The target is a PIN domain-containing protein from Nostocales.

Target sequence: MPSALLDACVLFPMYLRDTLLSTAEAGLYVPYWSQNILDEAMSNLILKGKVSVEQAQNLQQTLKAAFPEAMVTVLAELEAVMTNNPKDRHVLAAAVMAKASIIVTHNLTDFDANALTPWEIKAF

Starting nanobody, numbered sequentially along the chain: QVQLVESGGGLVQAGGSLRLSCAASGSTFGRFLFGWYRQAPGKQRELVAAINYRGEMKYADSVKGRFTLSRDNAKNTVYLQMNSLKPEDTAVYYCNVFRGEDYWGQGTQVTVSS

Co-folded model of the target and the binder:
Amino acid sequence: MPSALLDACVLFPMYLRDTLLSTAEAGLYVPYWSQNILDEAMSNLILKGKVSVEQAQNLQQTLKAAFPEAMVTVLAELEAVMTNNPKDRHVLAAAVMAKASIIVTHNLTDFDANALTPWEIKAF
Amino acid sequence: QVQLVESGGGLVQAGGSLRLSCAASGSTFGRFLFGWYRQAPGKQRELVAAINYRGEMKYADSVKGRFTLSRDNAKNTVYLQMNSLKPEDTAVYYCNVFRGEDYWGQGTQVTVSS
Repeated sequence: MPSALLDACVLFPMYLRDTLLSTAEAGLYVPYWSQNILDEAMSNLILKGKVSVEQAQNLQQTLKAAFPEAMVTVLAELEAVMTNNPKDRHVLAAAVMAKASIIVTHNLTDFDANALTPWEIKAF
Repeated sequence: QVQLVESGGGLVQAGGSLRLSCAASGSTFGRFLFGWYRQAPGKQRELVAAINYRGEMKYADSVKGRFTLSRDNAKNTVYLQMNSLKPEDTAVYYCNVFRGEDYWGQGTQVTVSS
């Protein structure tokens, strides 16, 4: 069963989020995220006016309850040695901590092949 | 756990300026959304301005061009510079941080006299 680290940008749109999570509930892959990823997704929903702060908190709690094993703790030392785009190093580091082979993201240019190859991770 | 301390409110004449501060303490600084909200008597709380850790900002249309949000990462503090104040800006201003959950300050009163 493949393991995938979900970037904030694929958790932001409701339709895509629901599709990815329904697929995970069906047992087709194992999803992972970090608290920083959830914070980024919820913050973007709030900033773009898609949800209230209260709605964002409720959504985050629902995600954590539905997928309690998805949460990954990221070591600052690991993040510091990532070589992809600095703003997204926390995402790559989370994938490494989770031992995930896949990062699901719309921001493929932020995950260049040279940065991913040492960890045997692909971005889609 | 994040603790928020607002300061800088007060009474000012229309056309005047105030600078609000929100200092955050507790957990790791960096990857959260700071927001300033305000609530006038009998009205719903509304977003005034917000900034995320990437530096992306949003302002309410009613304050755009008059209010400026800034961030001092070394002090873990967000500032709201309020210029050209109008009586309709009178409200309690709240600092909000979204990180893991939402955290709210106690609020600071801004009163703009005509």

All structures and effects on binding described here are computer predictions, and none has been measured.

We begin with N96->P, in the binder's CDR3, and the mutant is far inferior to the starting design by the score. N96 rests against V53, on a helix of the target. With proline, the model cannot place the binder with confidence, so we have no new contacts to inspect. Proline lacks a backbone NH and restricts the chain, which may disturb the base of the loop. The starting design remains our incumbent, the best so far and the basis for the next mutant.

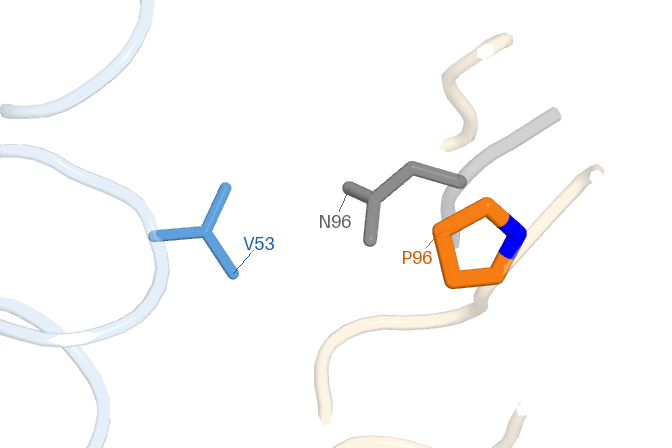
N96->P beside target V53, with the old side chain in gray, the new one in orange and the target in blue. Each close-up shows one of several predicted models, with close polar atoms joined by dashes; some don't hold up in repeat predictions, and the text doesn't count them.

Next we pair R31->S in CDR1 with A50->I in CDR2, and together they are predicted to weaken binding. R31 lies against the target's N36 and H90 and forms a salt bridge with its E79, while A50 only grazes target L47. Serine cannot supply that charge, and isoleucine needs more room than alanine. Either could matter, but no reliable pose emerges, and both are discarded.

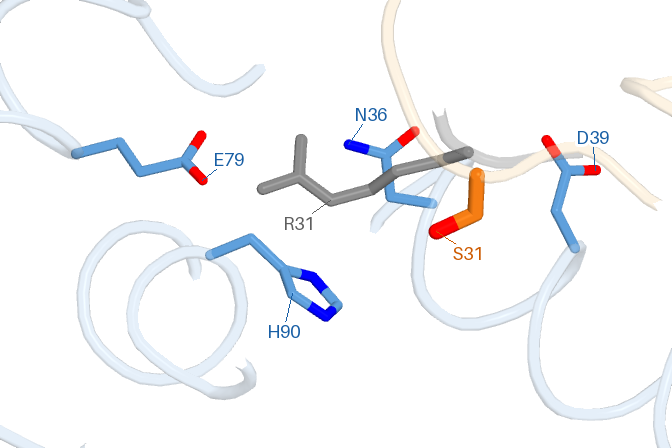
R31->S with target N36, D39, E79 and H90.

Back in CDR3, R99->K with G100->L brings a large predicted loss. In the incumbent, R99 makes only slight contact with the target's D39, while the backbone of G100 hydrogen-bonds to target D39 and Q60. Lysine keeps the positive charge, whereas leucine adds bulk where the backbone comes close to the target. Crowding is plausible, though without a dependable pose we cannot assign the loss to either substitution.

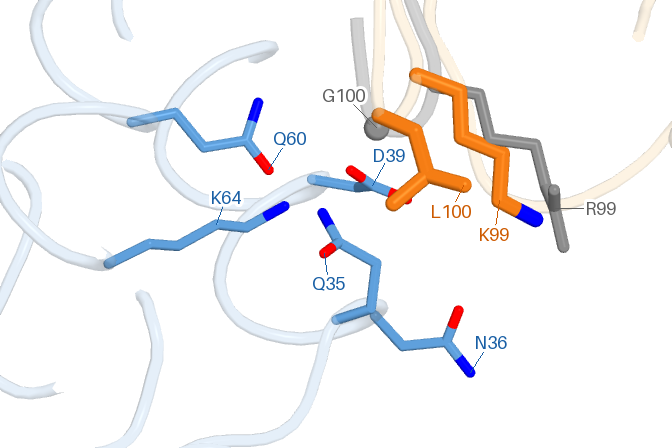
R99->K and G100->L with target Q35, N36, D39, Q60 and K64.

With N96->Q, predicted affinity is essentially unchanged. The longer amide makes less contact with target V53 than asparagine does. Elsewhere, binder N52 gains a hydrogen bond to the target's N44, and binder R54 no longer sits near the like charge of target K87. We keep N96, but this suggests that proline's problem lies more in the backbone than in any lost packing.

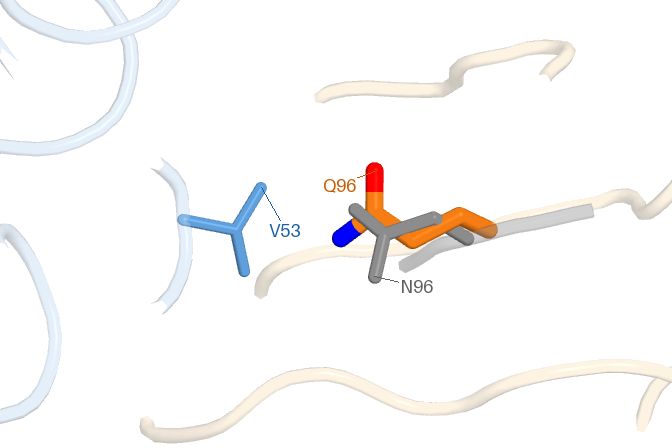
N96->Q beside target V53.

Now take A50->M and K58->Y, both in CDR2, whose predicted effect is strongly negative. Both original residues face the target's L47, A50 lightly and K58 more closely. Larger, more hydrophobic side chains might seem natural partners for a leucine, yet the model finds no convincing complex. Enlarging both at once may overfill the space, and the incumbent stays.

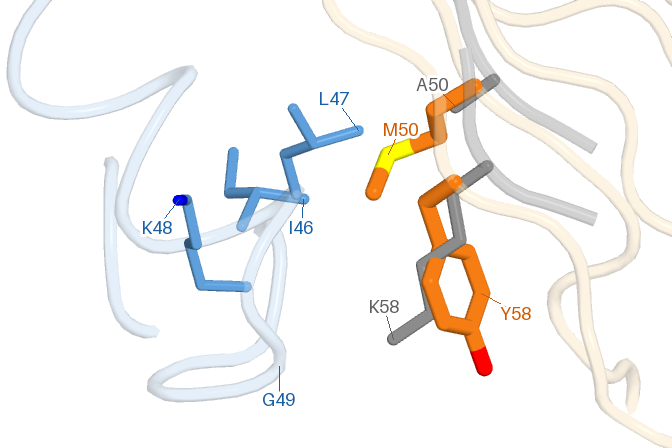
A50->M and K58->Y with target I46, L47, K48 and G49.

The CDR3 pair E101->N and D102->S is predicted to strengthen binding. Before, E101 brushes the target's Q57 and Q60, and D102 lies against its V53. Afterwards, N101 brushes Q57 and Q61, and S102 makes a backbone hydrogen bond with Q57, although binder G100 loses its bond to Q60. Neutral polar residues may suit this uncharged patch better than two carboxylates, which are costly to shield from water. We cannot divide the credit, and both substitutions enter the new incumbent.

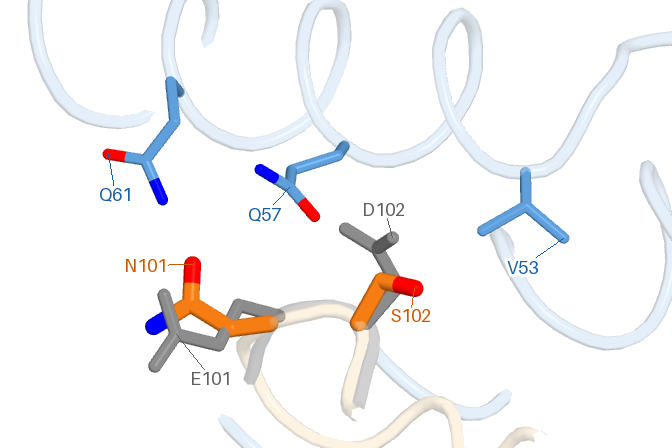
E101->N and D102->S with target V53, Q57 and Q61.

F98->L, also in CDR3, is about level with that incumbent by the score. The phenylalanine contacts the target's M42, I46, A56 and Q57, and the smaller leucine keeps only M42. Meanwhile, binder L33 settles against target L47, and G100 recovers its backbone bond to Q60. These gains may offset the reduced packing. F98 is retained.

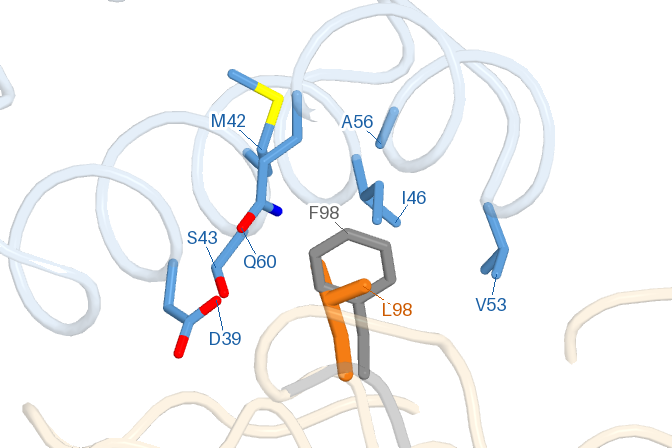
F98->L with target residues including M42, I46, V53 and A56.

In CDR2, the predicted effect of N52->F is neutral. The asparagine only skims the target's N44 and L47, whereas the ring lies against E40, S43 and L47, and binder E56 also reaches L47. More contact need not mean a better design, perhaps because covering polar groups with a nonpolar ring has its own cost. We stay with N52.

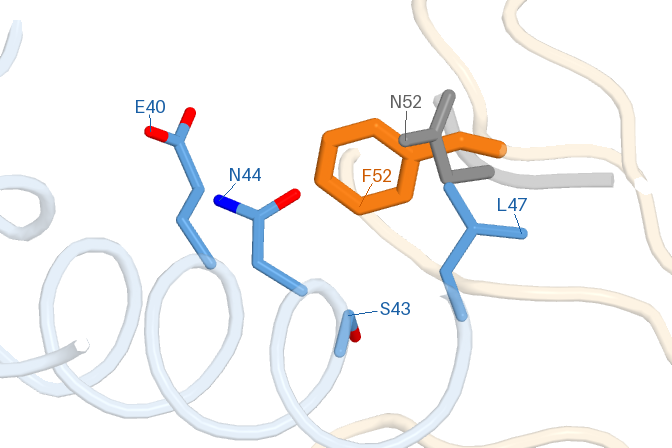
N52->F with target E40, S43, N44 and L47.

For K58->W, predicted affinity is lower. Tryptophan leans on target L47 just as lysine does, so its bulk finds no new partner. Binder L33 gains contact with L47, but the framework residue Y37 comes away from the target's V53. The large ring may shift how the binder sits, though that is an inference, and lysine stays.

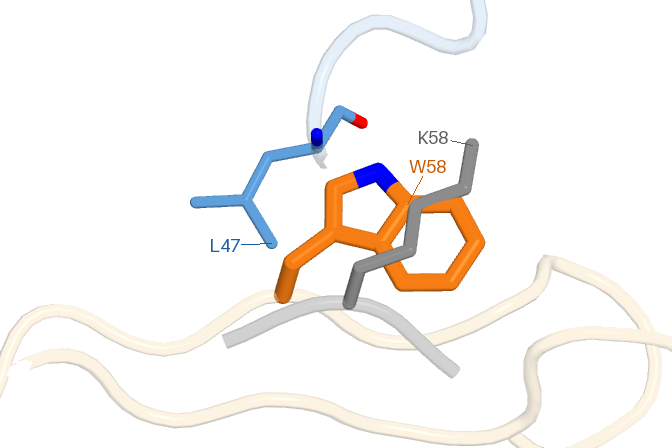
K58->W beside target L47.

Combining L33->T in CDR1 with N101->H in CDR3 is predicted to weaken binding greatly. L33 sits against the target's S43 and I46, while N101 has only glancing contact with Q57 and Q61. A shorter, polar threonine could cover that isoleucine poorly, and histidine changes the shape of the other loop. The mutant's pose is too uncertain to tell these explanations apart, and neither substitution is kept.

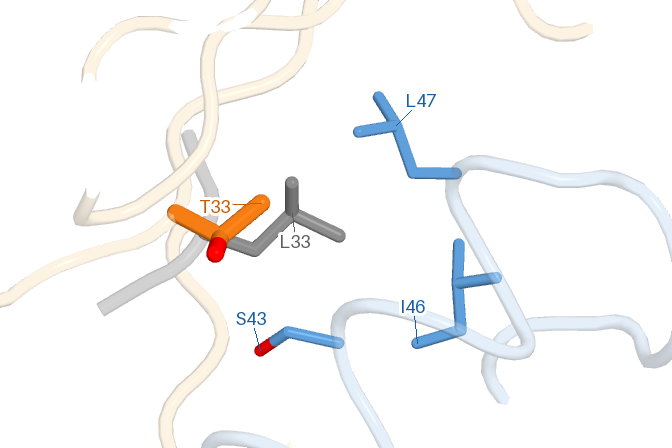
L33->T, laid onto the earlier design's pose, with target S43, I46 and L47.

A50->E produces no clear predicted gain or loss. Glutamate reaches far enough to lie against target L47, which alanine hardly meets. Binder R99 gains a hydrogen bond to the target's N36 and a salt bridge with its D39, while Y37 loses contact with V53. So position 50 can accept a longer side chain, and size alone does not explain the earlier losses involving it. The incumbent keeps alanine.

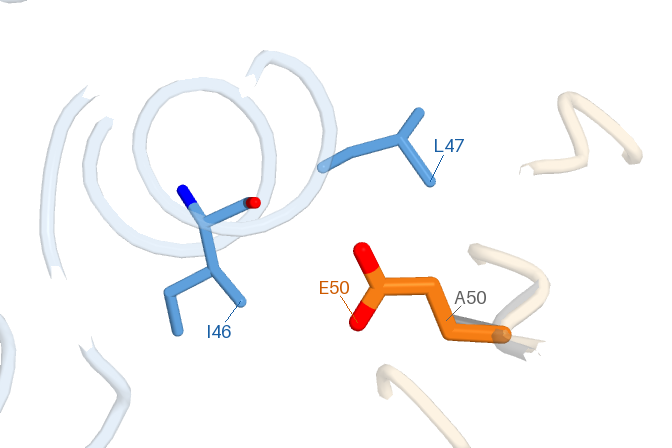
A50->E with target I46 and L47.

G100->A leaves predicted affinity about where it was. The incumbent's glycine bonds through its backbone to target D39. Alanine keeps that bond, adds one to Q60 and sets its methyl group against Q35. Glycine is evidently not required at this point in CDR3, but the added contacts bring no clear advantage, and we do not adopt the substitution.

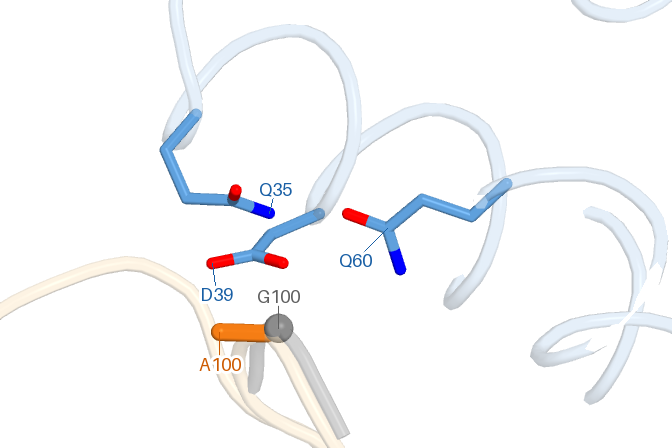
G100->A with target Q35, D39 and Q60.

Next come L33->F and K58->S, and the mutant is comparable to the incumbent by the score. F33 keeps leucine's contacts with the target's S43 and I46 and extends to L47. S58 still touches L47 and also hydrogen-bonds to its backbone. One side chain grows as the other shrinks, so their effects could cancel, or both could be small. Neither is carried forward.

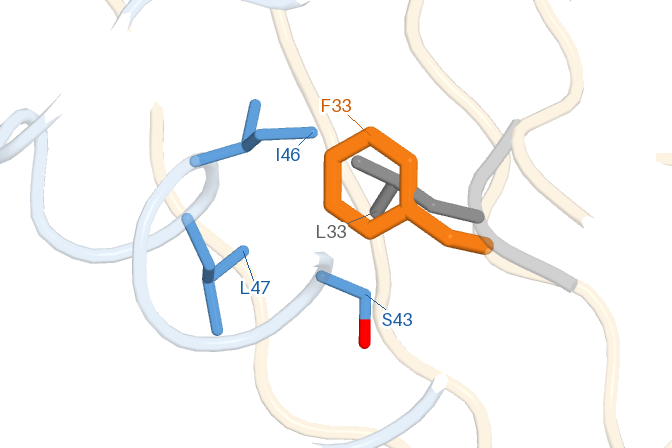
L33->F with target S43, I46 and L47.

G100->V gives a predicted loss. Like alanine, valine touches target Q35 and makes backbone bonds to D39 and Q60, where glycine bonds only to D39. Binder R99 gains a salt bridge with D39, and Y37 loses V53, but both also happen with the neutral A50->E. The contacts therefore explain little. Valine branches right beside the backbone, which may strain this loop, and glycine stays.

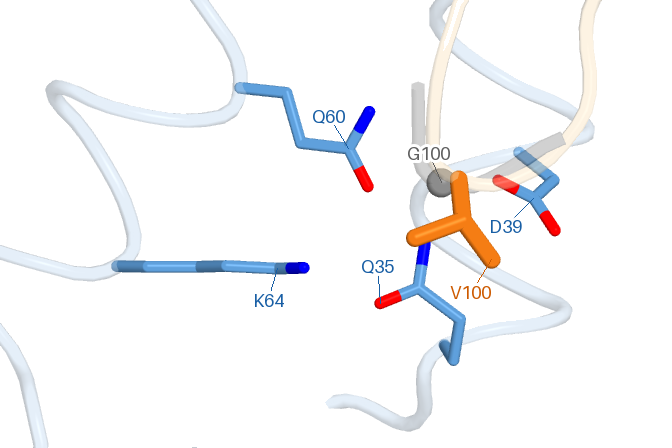
G100->V with target Q35, D39, Q60 and K64.

At the same position, G100->K has almost no predicted effect. Lysine too lies against the target's Q35 and adds a backbone bond to Q60 alongside the one to D39. Length is thus tolerated here, possibly because a flexible, unbranched chain can bend toward solvent. The incumbent is unchanged.

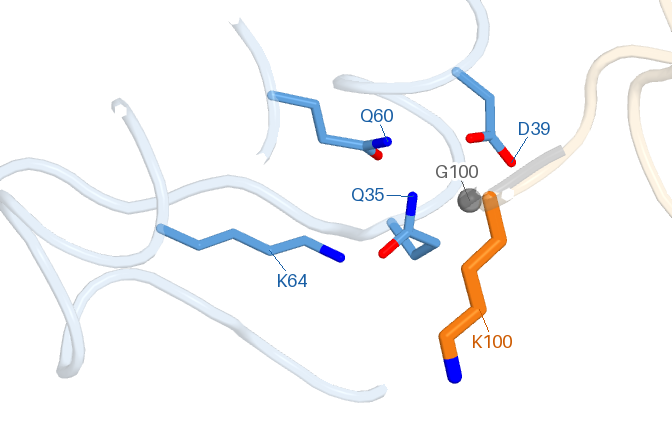
G100->K with target Q35, D39, Q60 and K64.

Y53->W in CDR2 together with G100->F is far inferior by the score. Binder Y53 both contacts and hydrogen-bonds to the target's E40. Tryptophan touches E40 and S43 but gives up the bond, while F100 makes the same contacts as alanine or lysine. R99 gains its salt bridge with D39, but R54 loses one with target D88, and Y37 leaves V53. The lost polar interactions or a rigid ring at position 100 could be responsible, and we drop both substitutions.

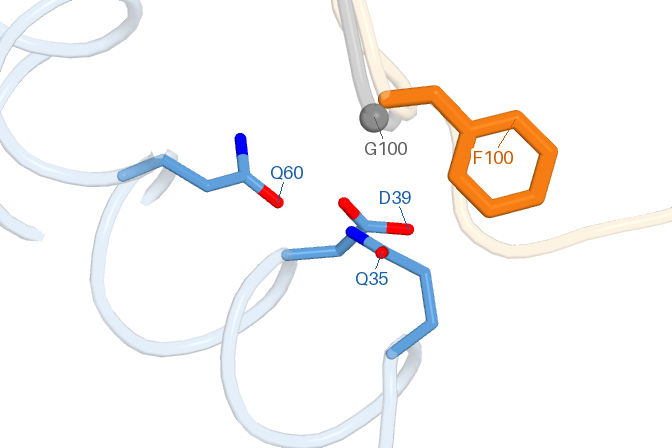
G100->F with target Q35, D39 and Q60.

With F98->W, we see a large predicted gain. Tryptophan keeps phenylalanine's contacts with the target's M42, I46, A56 and Q57, extends to D39 and Q60, and hydrogen-bonds to D39. The indole seems to suit this site because it offers both a broad nonpolar face and an NH donor, which neither phenylalanine nor leucine has.

Around it, binder L33 gains contact with L47, S102 rests against Q57, and G100 regains its bond to Q60. R54 loses its interactions with target K87 and D88, yet the balance is clearly favorable. This mutant becomes the incumbent.

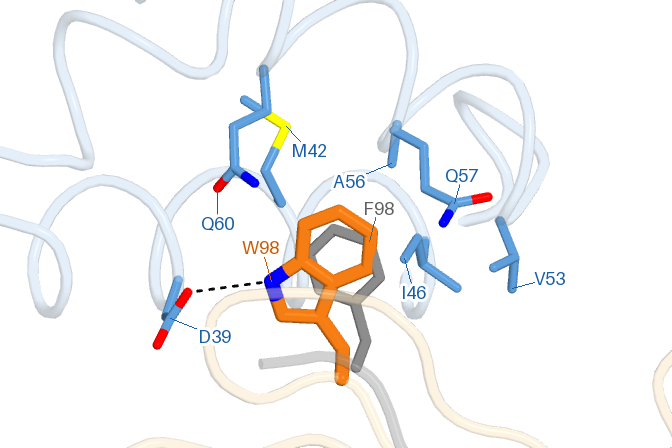
F98->W with target residues including D39, M42, I46, A56, Q57 and Q60.

We then pair F34->N in CDR1 with R99->Y in CDR3, and predicted affinity is higher. Position 34 has no consistent target contact before or after, and Y99, like the arginine, only grazes target D39. What changes is their surroundings. Binder F32 now lies against the target's N36, D39 and E40, while R31 loses its contacts with H90 and R54 loses its salt bridge with E40. An indirect rearrangement of the loops is a reasonable guess, though we cannot say which substitution drives it. Both join the incumbent.

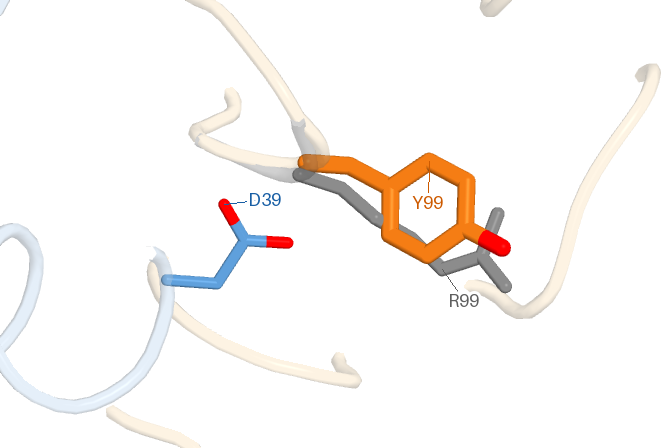
R99->Y beside target D39.

On this background, L33->F alone is predicted to weaken binding substantially. Phenylalanine touches the same target residues as leucine, namely S43, I46 and L47. However, the neighboring F32 loses its packing against N36, D39 and E40, and new contacts from R31 to target H90 and from W98 to target Q60 apparently do not compensate. The same substitution was tolerated alongside K58->S in an earlier incumbent, so its cost seems to depend on the residues around it. We keep leucine.

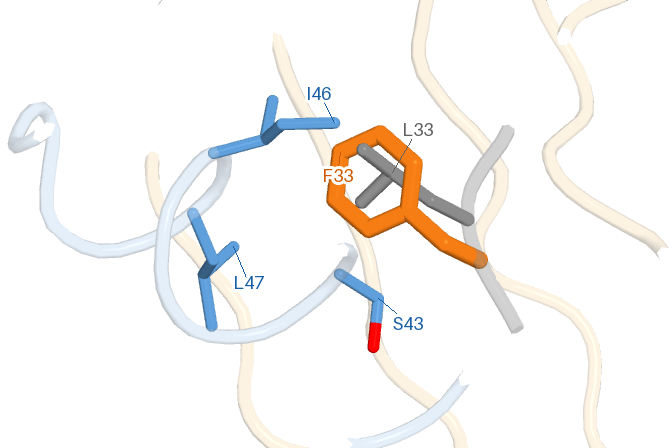
L33->F with target S43, I46 and L47.

The best design overall thus carries F34->N, F98->W, R99->Y, E101->N and D102->S. It is far superior to the start by the score, and its interface is modelled with confidence.

Final sequence: QVQLVESGGGLVQAGGSLRLSCAASGSTFGRFLNGWYRQAPGKQRELVAAINYRGEMKYADSVKGRFTLSRDNAKNTVYLQMNSLKPEDTAVYYCNVWYGNSYWGQGTQVTVSS

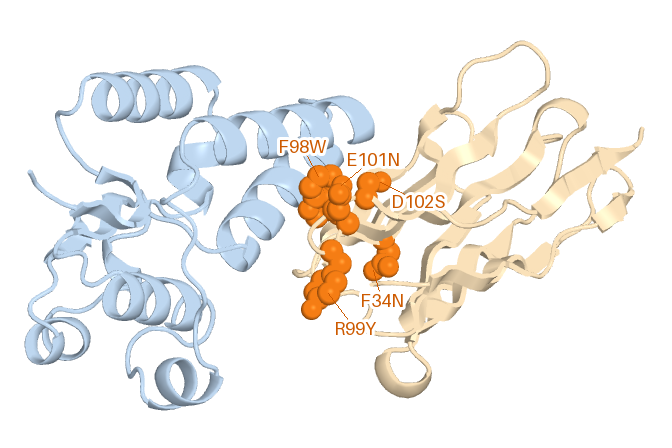
The final complex, with the target in pale blue, the binder in pale orange and the substituted side chains as orange spheres.

So what does this target want from a binder? Above all, the predictions favor tryptophan at binder position 98, covering the target's M42, I46, A56 and Q57 while hydrogen-bonding to D39. Beside it, they favor keeping glycine at 100, with backbone bonds to D39 and Q60, although alanine and lysine are tolerated. Neutral polar residues at 101 and 102, facing Q57, are preferred as a pair to the original acids.

In CDR1, the favored arrangement has leucine at 33 against the target's S43, I46 and L47, and the F32 ring against N36, D39 and E40, a contact that appears when N34 and Y99 are introduced together. In CDR2, N52 and Y53 offer hydrogen bonds to target N44, and K58 rests on L47. The framework aromatics Y37 and W104 cover target V53.

The predictions argue against proline at 96, valine at 100, tryptophan at 58 and, in the final setting, phenylalanine at 33. Leucine or phenylalanine at 100 and threonine at 33 are suspect too, though they appear only in pairs. Added bulk is favored at position 98, where it brings packing and a hydrogen bond together, while elsewhere extra contact alone often brings no predicted gain.